Design review: a minibinder for a Methylophilaceae peptidase S24 and S26 domain protein

The starting design is a 63-residue minibinder with three helices. It lies across a largely hydrophobic set of strands on its target, a peptidase S24 and S26 domain protein from Methylophilaceae.

Target sequence: MKTTPTASDQGLFHIPLPFYDIPVSAGQSRFPSPAQDYEIAEIDLNKQLITNPPATFLTRVTGDSMTGVGIYPGSILVVNRALKPRSSSIVVVLLDGELMVKRLYKHAGMVKLLSENPTYAPITLTEGQELMIWGVVTYVITAAT

Starting binder sequence: MFSEEDEKFLKALAKAYVKNPEKFKGKDGYISLKDLFLPPTEKGRKKYKEVIKIAKKLLKERR

Here is the predicted structure of the unmutated complex.
């Protein structure tokens, strides 16, 4: 079944792709497995990655403060604004007029923004600083090349 | 229409942008204003335009 995108879609195409649910192992398969031997499920990455479309936004990263979790310059973050941020959530935030992606740490009334890159120091929130969280990062799309 | 939560964030973002636009060009590890709403979908464009609208209003109301 082929569908035509409409103006009411938020620019998303419906692109079903075959998904072969086979285990990846260190060993090799003892039997040839032609494509016809697999049960082919269809997966649409937009539907897979965007579970709450009205609350979901894509954000491009230009910095390198989160490389330890696979977020590099040019990565695209899938951001869900309906999720409550918790300690250890990766969040897009506005802090003192700066828009950034960080890992949230909350414990015993202390709030820190942590980078996943040892060259960046943690940011400990102090009195008078305003933190606003745009949303929680649920997926990272990073080019493998 | 924007929710109250959205409007609060968009207003804070516009205030920050007016104060120091250079920090929203994506330098030094910061997220640029345009990349916050990527790609330029209808939803993203509306929020970007709202931030710019609020920023223009704040500039008119400066003292």
């Amino acid at each position: 079944m082929k569908t035509t995108p409409t103006a009411s879609d938020q620019g998303l195409f419906h692109i079903p792709l075959p998904f072969y649910d086979i285990p990846v192992s260190a060993g090799q398969s003892r039997f040839p497995s032609p494509a016809q031997d697999y049960e082919i499920a269809e997966i649409d990455l937009n539907k897979q990655l965007i579970t709450n479309p009205p609350a979901t936004f894509l954000t491009r990263v230009t910095g390198d403060s989160m490389t330890g979790v696979g977020i590099y310059p040019g990565s695209i973050l899938v951001v869900n604004r309906a999720l409550k941020p918790r300690s250890s959530s990766i969040v897009v935030v506005l802090l003192d007029g700066e828009l950034m992606v960080k890992r949230l740490y909350k414990h015993a009334g202390m709030v820190k923004l942590l980078s996943e890159n040892p060259t960046y120091a943690p940011i400990t929130l102090t009195e008078g600083q305003e933190l606003m969280i745009w949303g929680v990062v649920t997926y990272v799309i990073t080019a493998a090349t | 229409m924007f929710s109250e939560e959205d409007e609060k964030f968009l207003k804070a973002l516009a205030k920050a942008y007016v104060k120091n636009p250079e920090k929203f060009k994506g330098k030094d590890g910061y997220i640029s204003l345009k990349d916050l709403f990527l790609p330029p979908t209808e939803k993203g464009r509306k929020k970007y335009k709202e931030v710019i609208k609020i920023a223009k209003k704040l500039l008119k109301e400066r003292r």

The binder's first helix sets Phe9 and Leu13 against target Leu94. Its middle loop and second helix cover target Leu99 and follow the strand carrying target Arg60, while its third helix reaches target Phe57 and Trp134. All structures and outcomes here are model predictions, and experiments might show otherwise. Below, residues belong to the binder unless identified as the target's.

Mutant 1 combines p.Asp6Glu, p.Ile31Leu and p.Leu38Ala. Asp6 forms a salt bridge with target Arg81, Ile31 nestles among target Thr59, Val92, Leu99 and Met100, and Leu38 meets target Leu58 and Arg60. The mutant ranks lower than the start, which remains the parent. No reliable pose emerges, so contacts cannot explain the result.

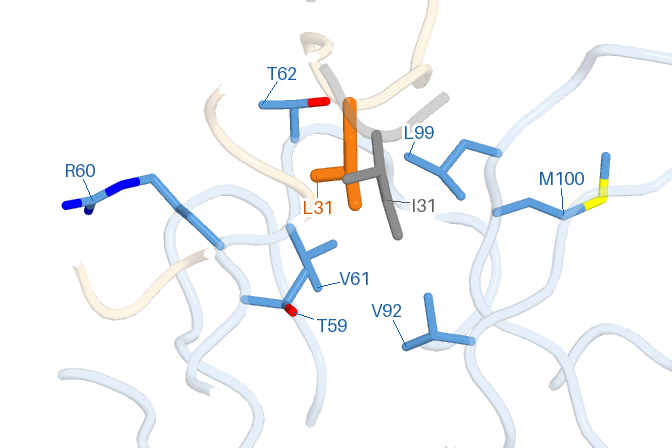
The p.Ile31Leu change overlaid on the parent's pose near target Thr59, Val92 and Leu99, with the old side chain gray, the new one orange and target residues blue. Here and below, any dashes link polar atoms that lie close in one sampled model; the text goes by what most predictions agree on, which may be fewer bonds.

Mutant 2 makes p.Lys47Met in the third helix, where the lysine lies against target Phe57 and Trp134. It comes out far ahead in the prediction and becomes the parent. Methionine touches the same rings, although some polar contacts disappear elsewhere. A flexible, uncharged side chain probably suits this aromatic patch because it packs without the cost of partly burying a charge.

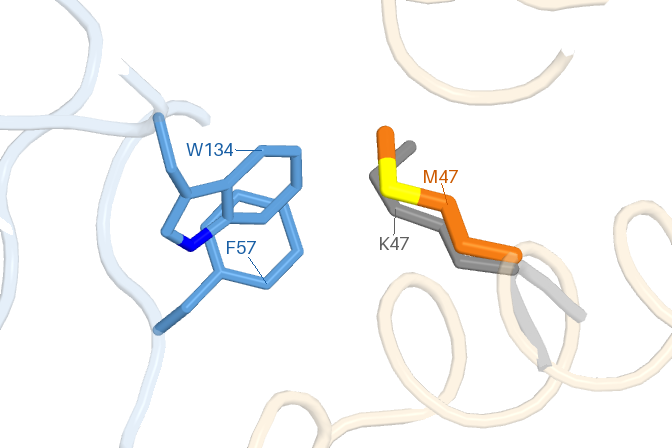
The p.Lys47Met change beside target Phe57 and Trp134.

Mutant 3 carries p.Leu36Phe in the second helix. Leu36 touches target Leu99 and Trp134, and its backbone hydrogen-bonds to target Thr59. This mutant ranks far lower. The ring adds target Val92, but Ile31 loses its backbone bond to target Leu99, suggesting that extra bulk displaces neighbouring residues.

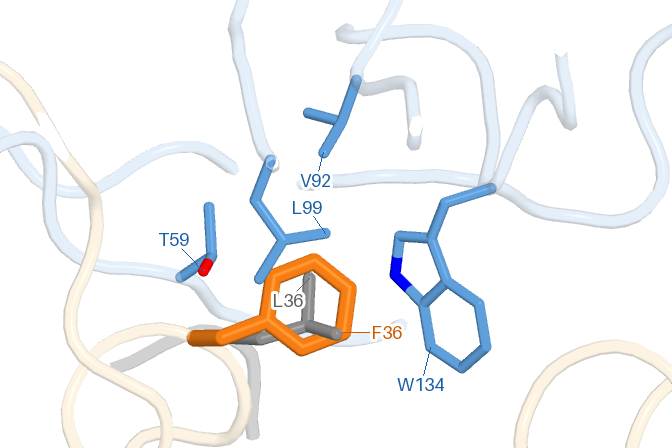
The p.Leu36Phe change among target Thr59, Val92, Leu99 and Trp134.

Mutant 4 alters the loops with p.Phe24Trp, p.Ser32Ala and p.Leu38Glu. Phe24 covers target Leu94, Gly97 and Leu99, Ser32 grazes target Leu99, and Leu38 rests on target Leu58, Thr59, Arg60 and Ile76. The prediction puts it far behind. Trp24 makes only glancing contact, Ala32 makes no lasting contact, and Glu38 keeps just a backbone bond to target Leu58. Lost hydrophobic packing is a plausible cause, though no change is isolated.

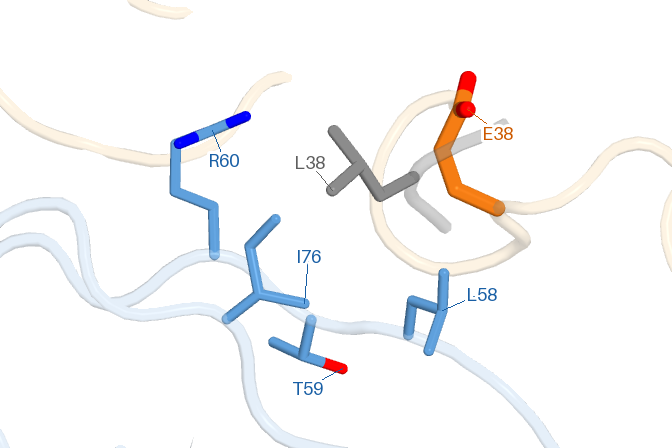
The p.Leu38Glu change near target Leu58, Arg60 and Ile76.

Mutant 5 joins p.Tyr30Gly, p.Asp35Asn and p.Ile52Met. Loop residue Tyr30 contacts target Thr62, Glu98 and Met100, Asp35 in the second helix lies against target Arg60, and Ile52 is outside the interface. The combination ranks far lower. Gly30 bonds through its backbone to target Thr62 and Gly63 but lacks the tyrosine's other contacts, while Asn35 stays on target Arg60. The cost could lie in the missing ring, the missing charge or the binder's own packing.

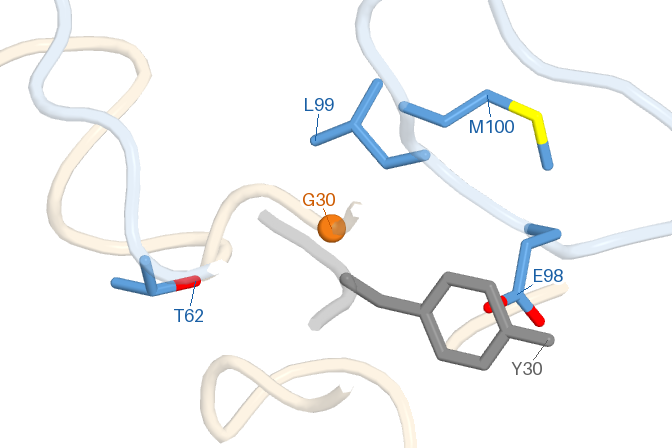
The p.Tyr30Gly change near target Thr62, Glu98 and Met100.

Mutant 6 introduces p.Phe24Leu, p.Pro40Glu and p.Leu59Lys. Phe24 sits on target Leu94, Gly97 and Leu99, loop residue Pro40 brushes target Leu58, and Leu59 has no stable target contact. It ranks higher, and all three changes pass into the parent. Leu24 retains only target Leu99, and Leu38 loses its backbone bond to target Leu58, but Glu40 and Asp35 both form salt bridges with target Arg60. That charge pairing may explain the gain, although the credit cannot be divided.

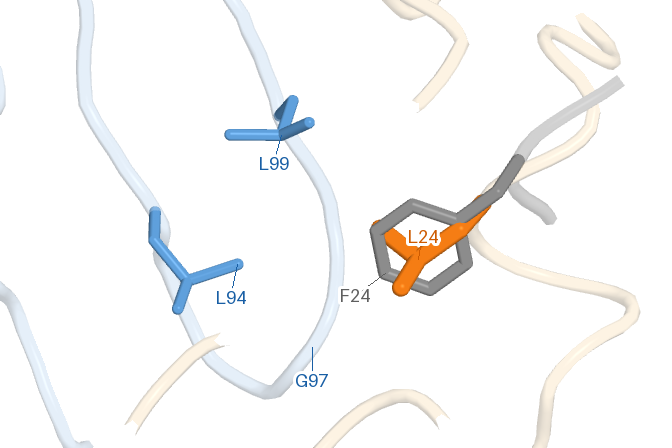
The p.Phe24Leu change beside target Leu94, Gly97 and Leu99.

Mutant 7 applies p.Leu36Phe to this new parent, whose Leu36 still rests on target Leu99 and Trp134. It comes out behind. Phenylalanine adds packing with target Thr59 and Val92, but Phe37 leaves target Trp134 and Phe9 leaves target Ile133. The ring seems to gain contacts at its neighbours' expense.

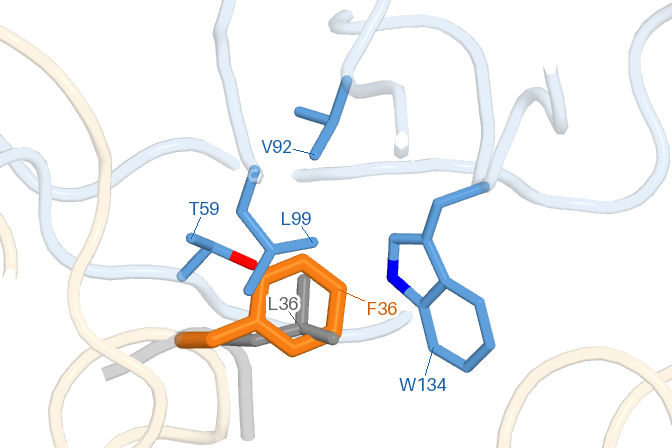
The p.Leu36Phe change with target Thr59, Val92, Leu99 and Trp134.

Mutant 8 groups p.Tyr17Lys, p.Leu36Phe and p.Arg62Leu. Of these helical positions, only Leu36 steadily engages the target, at its Thr59, Leu99 and Trp134. The result ranks lower than the parent. Phe36 again reaches target Val92, while Asp35 loses its salt bridge and Leu38 parts from target Ile76. The other changes stay off the interface, so crowding at position 36 is a reasonable suspect.

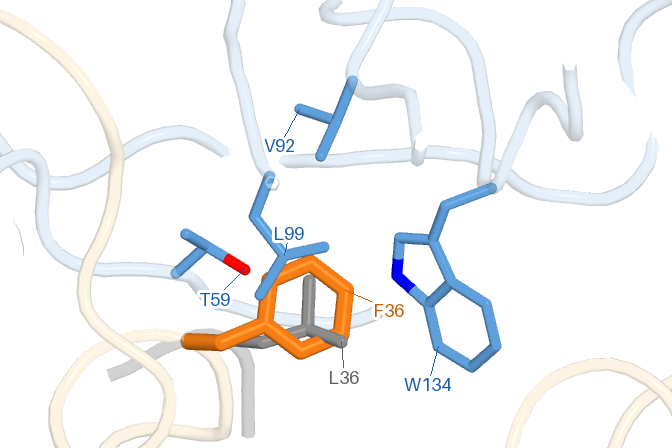
Target Thr59, Val92, Leu99 and Trp134 around p.Leu36Phe.

Mutant 9 makes p.Tyr30Gly alone, removing a side chain that hydrogen-bonds to target Glu98 and leans on target Met100. The ranking is essentially unchanged, and the parent is kept. Glycine only skims the target, while Ile31 gains target Val92, perhaps in compensation. The tyrosine looks dispensable here, so mutant 5 may have suffered from its other changes or its different parent.

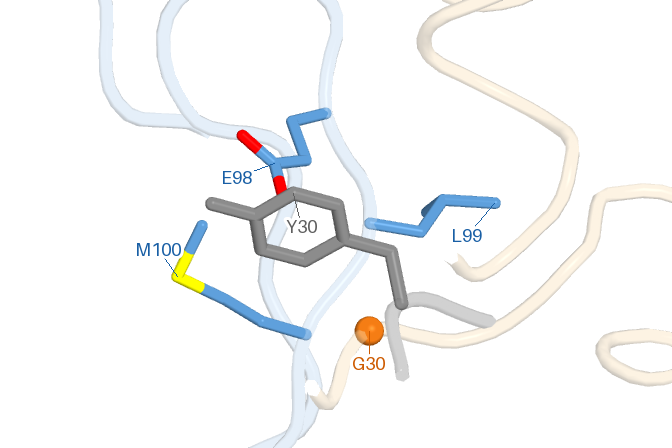
The p.Tyr30Gly change beside target Glu98, Leu99 and Met100.

Mutant 10 combines p.Glu5Trp, p.Lys23Arg and p.Leu33Ile. Glu5 and Leu33 lightly touch target Arg81 and Leu99, respectively. Loop residue Lys23 bonds to the backbone of target Asp96 and lies along target Gly97 and Glu98. The mutant falls behind in the prediction. Arg23 trades the backbone bond for a salt bridge with target Glu98, Trp5 finds no steady partner, and Ile33 remains marginal. The trade may be unfavorable, though Asp35 also loses its salt bridge.

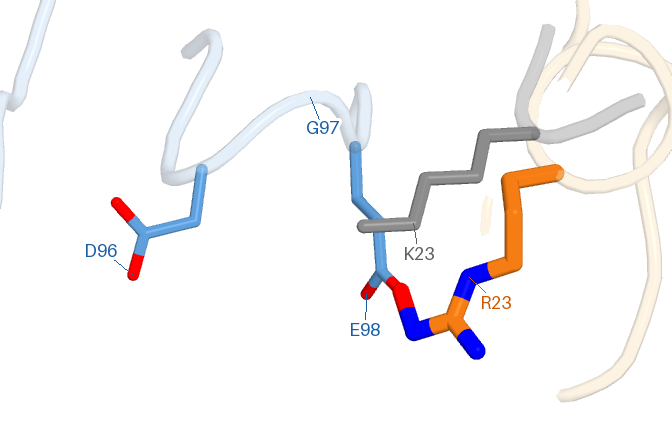
The p.Lys23Arg change near target Asp96, Gly97 and Glu98.

Mutant 11 pairs two reversions, p.Leu24Phe and p.Glu40Pro, with p.Met47Gln. Leu24 touches target Leu99, Glu40 pairs with target Arg60, and Met47 covers target Phe57 and Trp134. It ranks far lower and yields no dependable pose. Since mutant 2 accommodates Phe24 and Pro40, polar glutamine at the aromatic patch probably contributes to the drop.

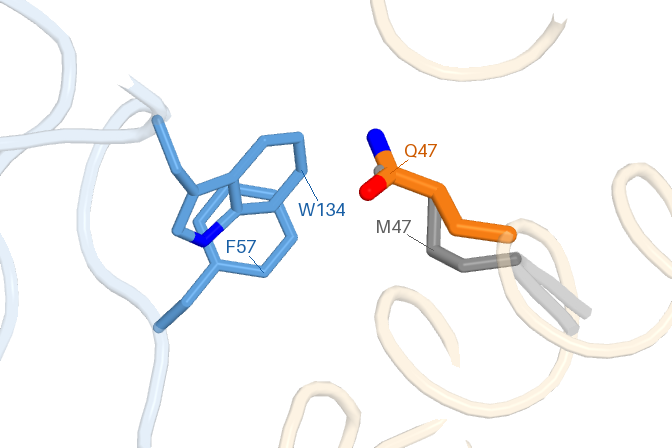
The p.Met47Gln change beside target Phe57 and Trp134.

Mutant 12 carries p.Glu5Ile, p.Leu24Glu and p.Ile31Tyr. Glu5 grazes target Arg81, while Leu24 and Ile31 both contact target Leu99, Ile31 also through a backbone bond. It comes out far behind. Ile5 stays peripheral, Glu24 loses contact, and Tyr31 reaches target Arg60 and Val61 but gives up the backbone bond. Added charge and bulk may together unseat this loop from a hydrophobic surface.

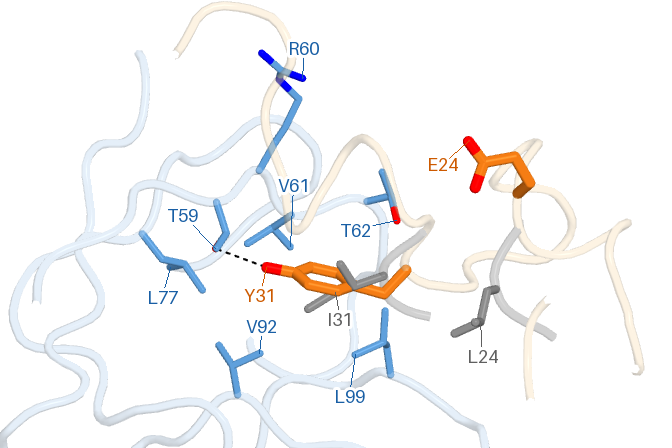
The p.Ile31Tyr and p.Leu24Glu changes near target Thr59, Arg60, Val61 and Leu99.

Mutant 13 reverses a charge with p.Lys57Glu, at a third-helix position without lasting target contact. It ranks about level with the parent and is not retained. Glutamate also stays clear of the target, which likely explains the tolerance.

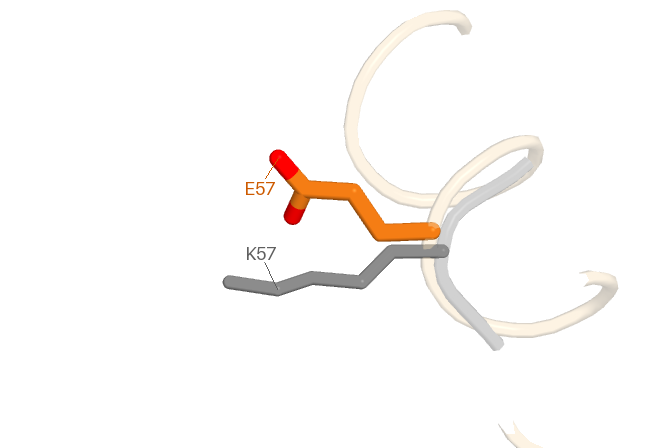
The p.Lys57Glu change, with no target residue close enough to draw.

Mutant 14 makes p.Gly29Tyr, where the loop passes lightly over target Thr62 and Gly63. The prediction ranks it lower. Tyrosine gains contact with target Tyr120, so the contacts do not explain the decline. The loop may need glycine's backbone freedom.

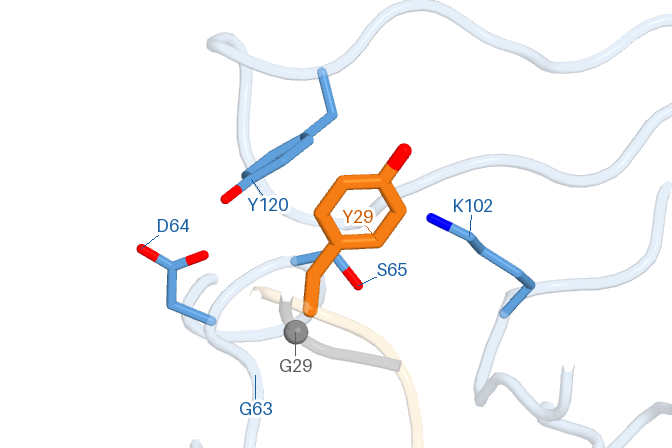
The p.Gly29Tyr change near target Gly63, Lys102 and Tyr120.

Mutant 15 has p.Phe37Ile, replacing a second-helix ring that meets target Trp134. It comes out behind the parent. Isoleucine holds no stable contact, and Leu36 loses its bond to target Thr59. The shorter, branched side chain probably cannot reach the tryptophan.

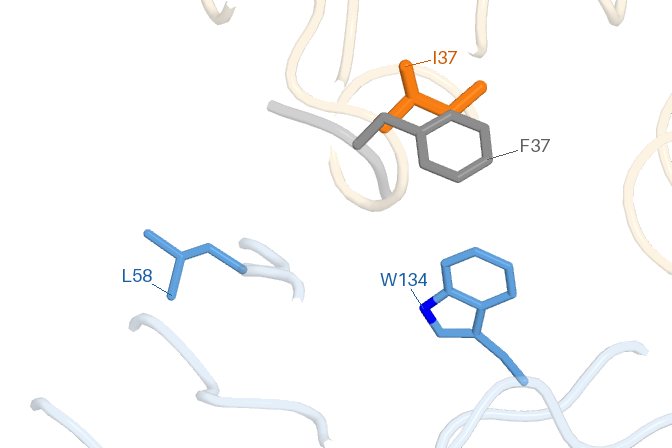
The p.Phe37Ile change with target Leu58 and Trp134.

Mutant 16 introduces p.Asp35His where aspartate holds target Arg60 by a backbone bond, packing and a salt bridge. It ranks lower. Histidine preserves the first two and adds target Thr62, but the salt bridge is gone, suggesting that negative charge matters here.

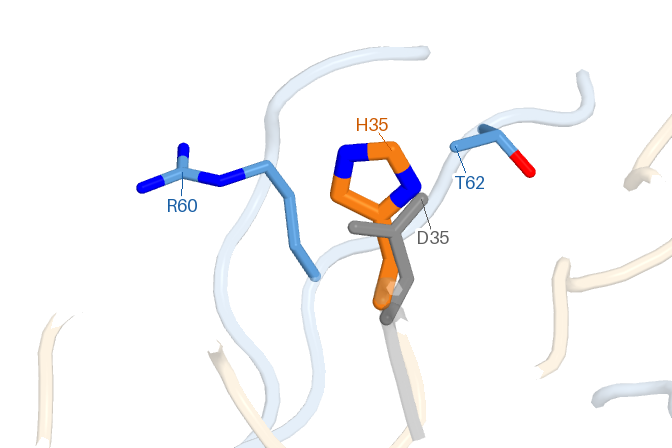
The p.Asp35His change beside target Arg60 and Thr62.

Mutant 17 combines p.Phe9His, p.Leu13Ser and p.Leu33Phe. Phe9 sits among target Leu94, Met132, Ile133 and Trp134, Leu13 touches target Leu94 and Leu99, and Leu33 brushes target Leu99. The mutant lands far behind in the prediction, with no trustworthy pose. Making the first helix's hydrophobic face polar is a likely cause, though Phe33 may contribute.

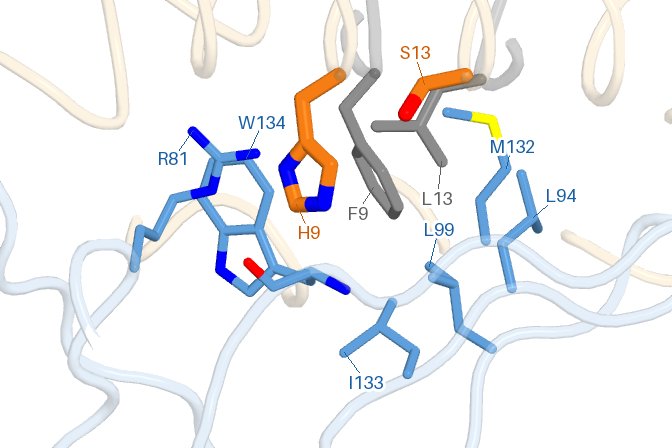
The p.Phe9His and p.Leu13Ser changes overlaid on the parent's pose near target Leu94, Leu99, Met132 and Trp134.

The best design is mutant 6, which carries p.Phe24Leu, p.Pro40Glu, p.Lys47Met and p.Leu59Lys. It ranks far higher than the start, and its interface is confidently predicted.

Final binder sequence: MFSEEDEKFLKALAKAYVKNPEKLKGKDGYISLKDLFLPETEKGRKMYKEVIKIAKKLKKERR

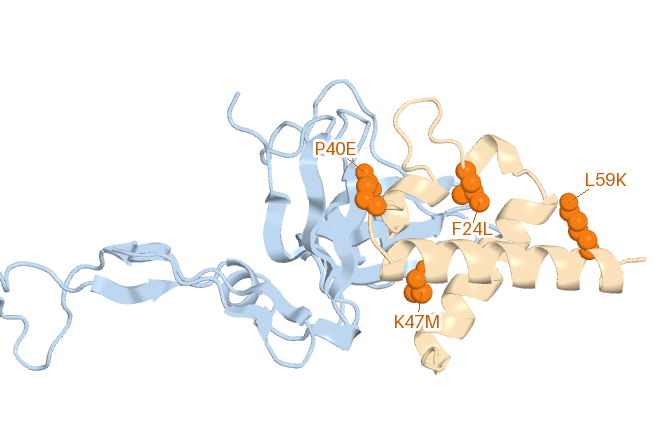
The final complex, with the target pale blue, the binder pale orange and side chains that differ from the start as orange spheres.

Against this target, the predictions favor a well-fitted hydrophobic centre with acidic residues at one edge. The clearest preference is methionine at binder position 47, over target Phe57 and Trp134. Single changes also support leucine at 36, phenylalanine at 37, glycine at 29 and aspartate at 35, which shares target Arg60 with Glu40. Evidence for Glu40, and for hydrophobic Phe9, Leu13, Leu24, Ile31 and Leu38, is less direct because it comes from grouped changes. Tyr30 and Lys57 each tolerate the replacement tried alone. The predictions disfavor extra bulk at 36 and probably 31, polar side chains on the hydrophobic face, and loss of negative charge beside target Arg60.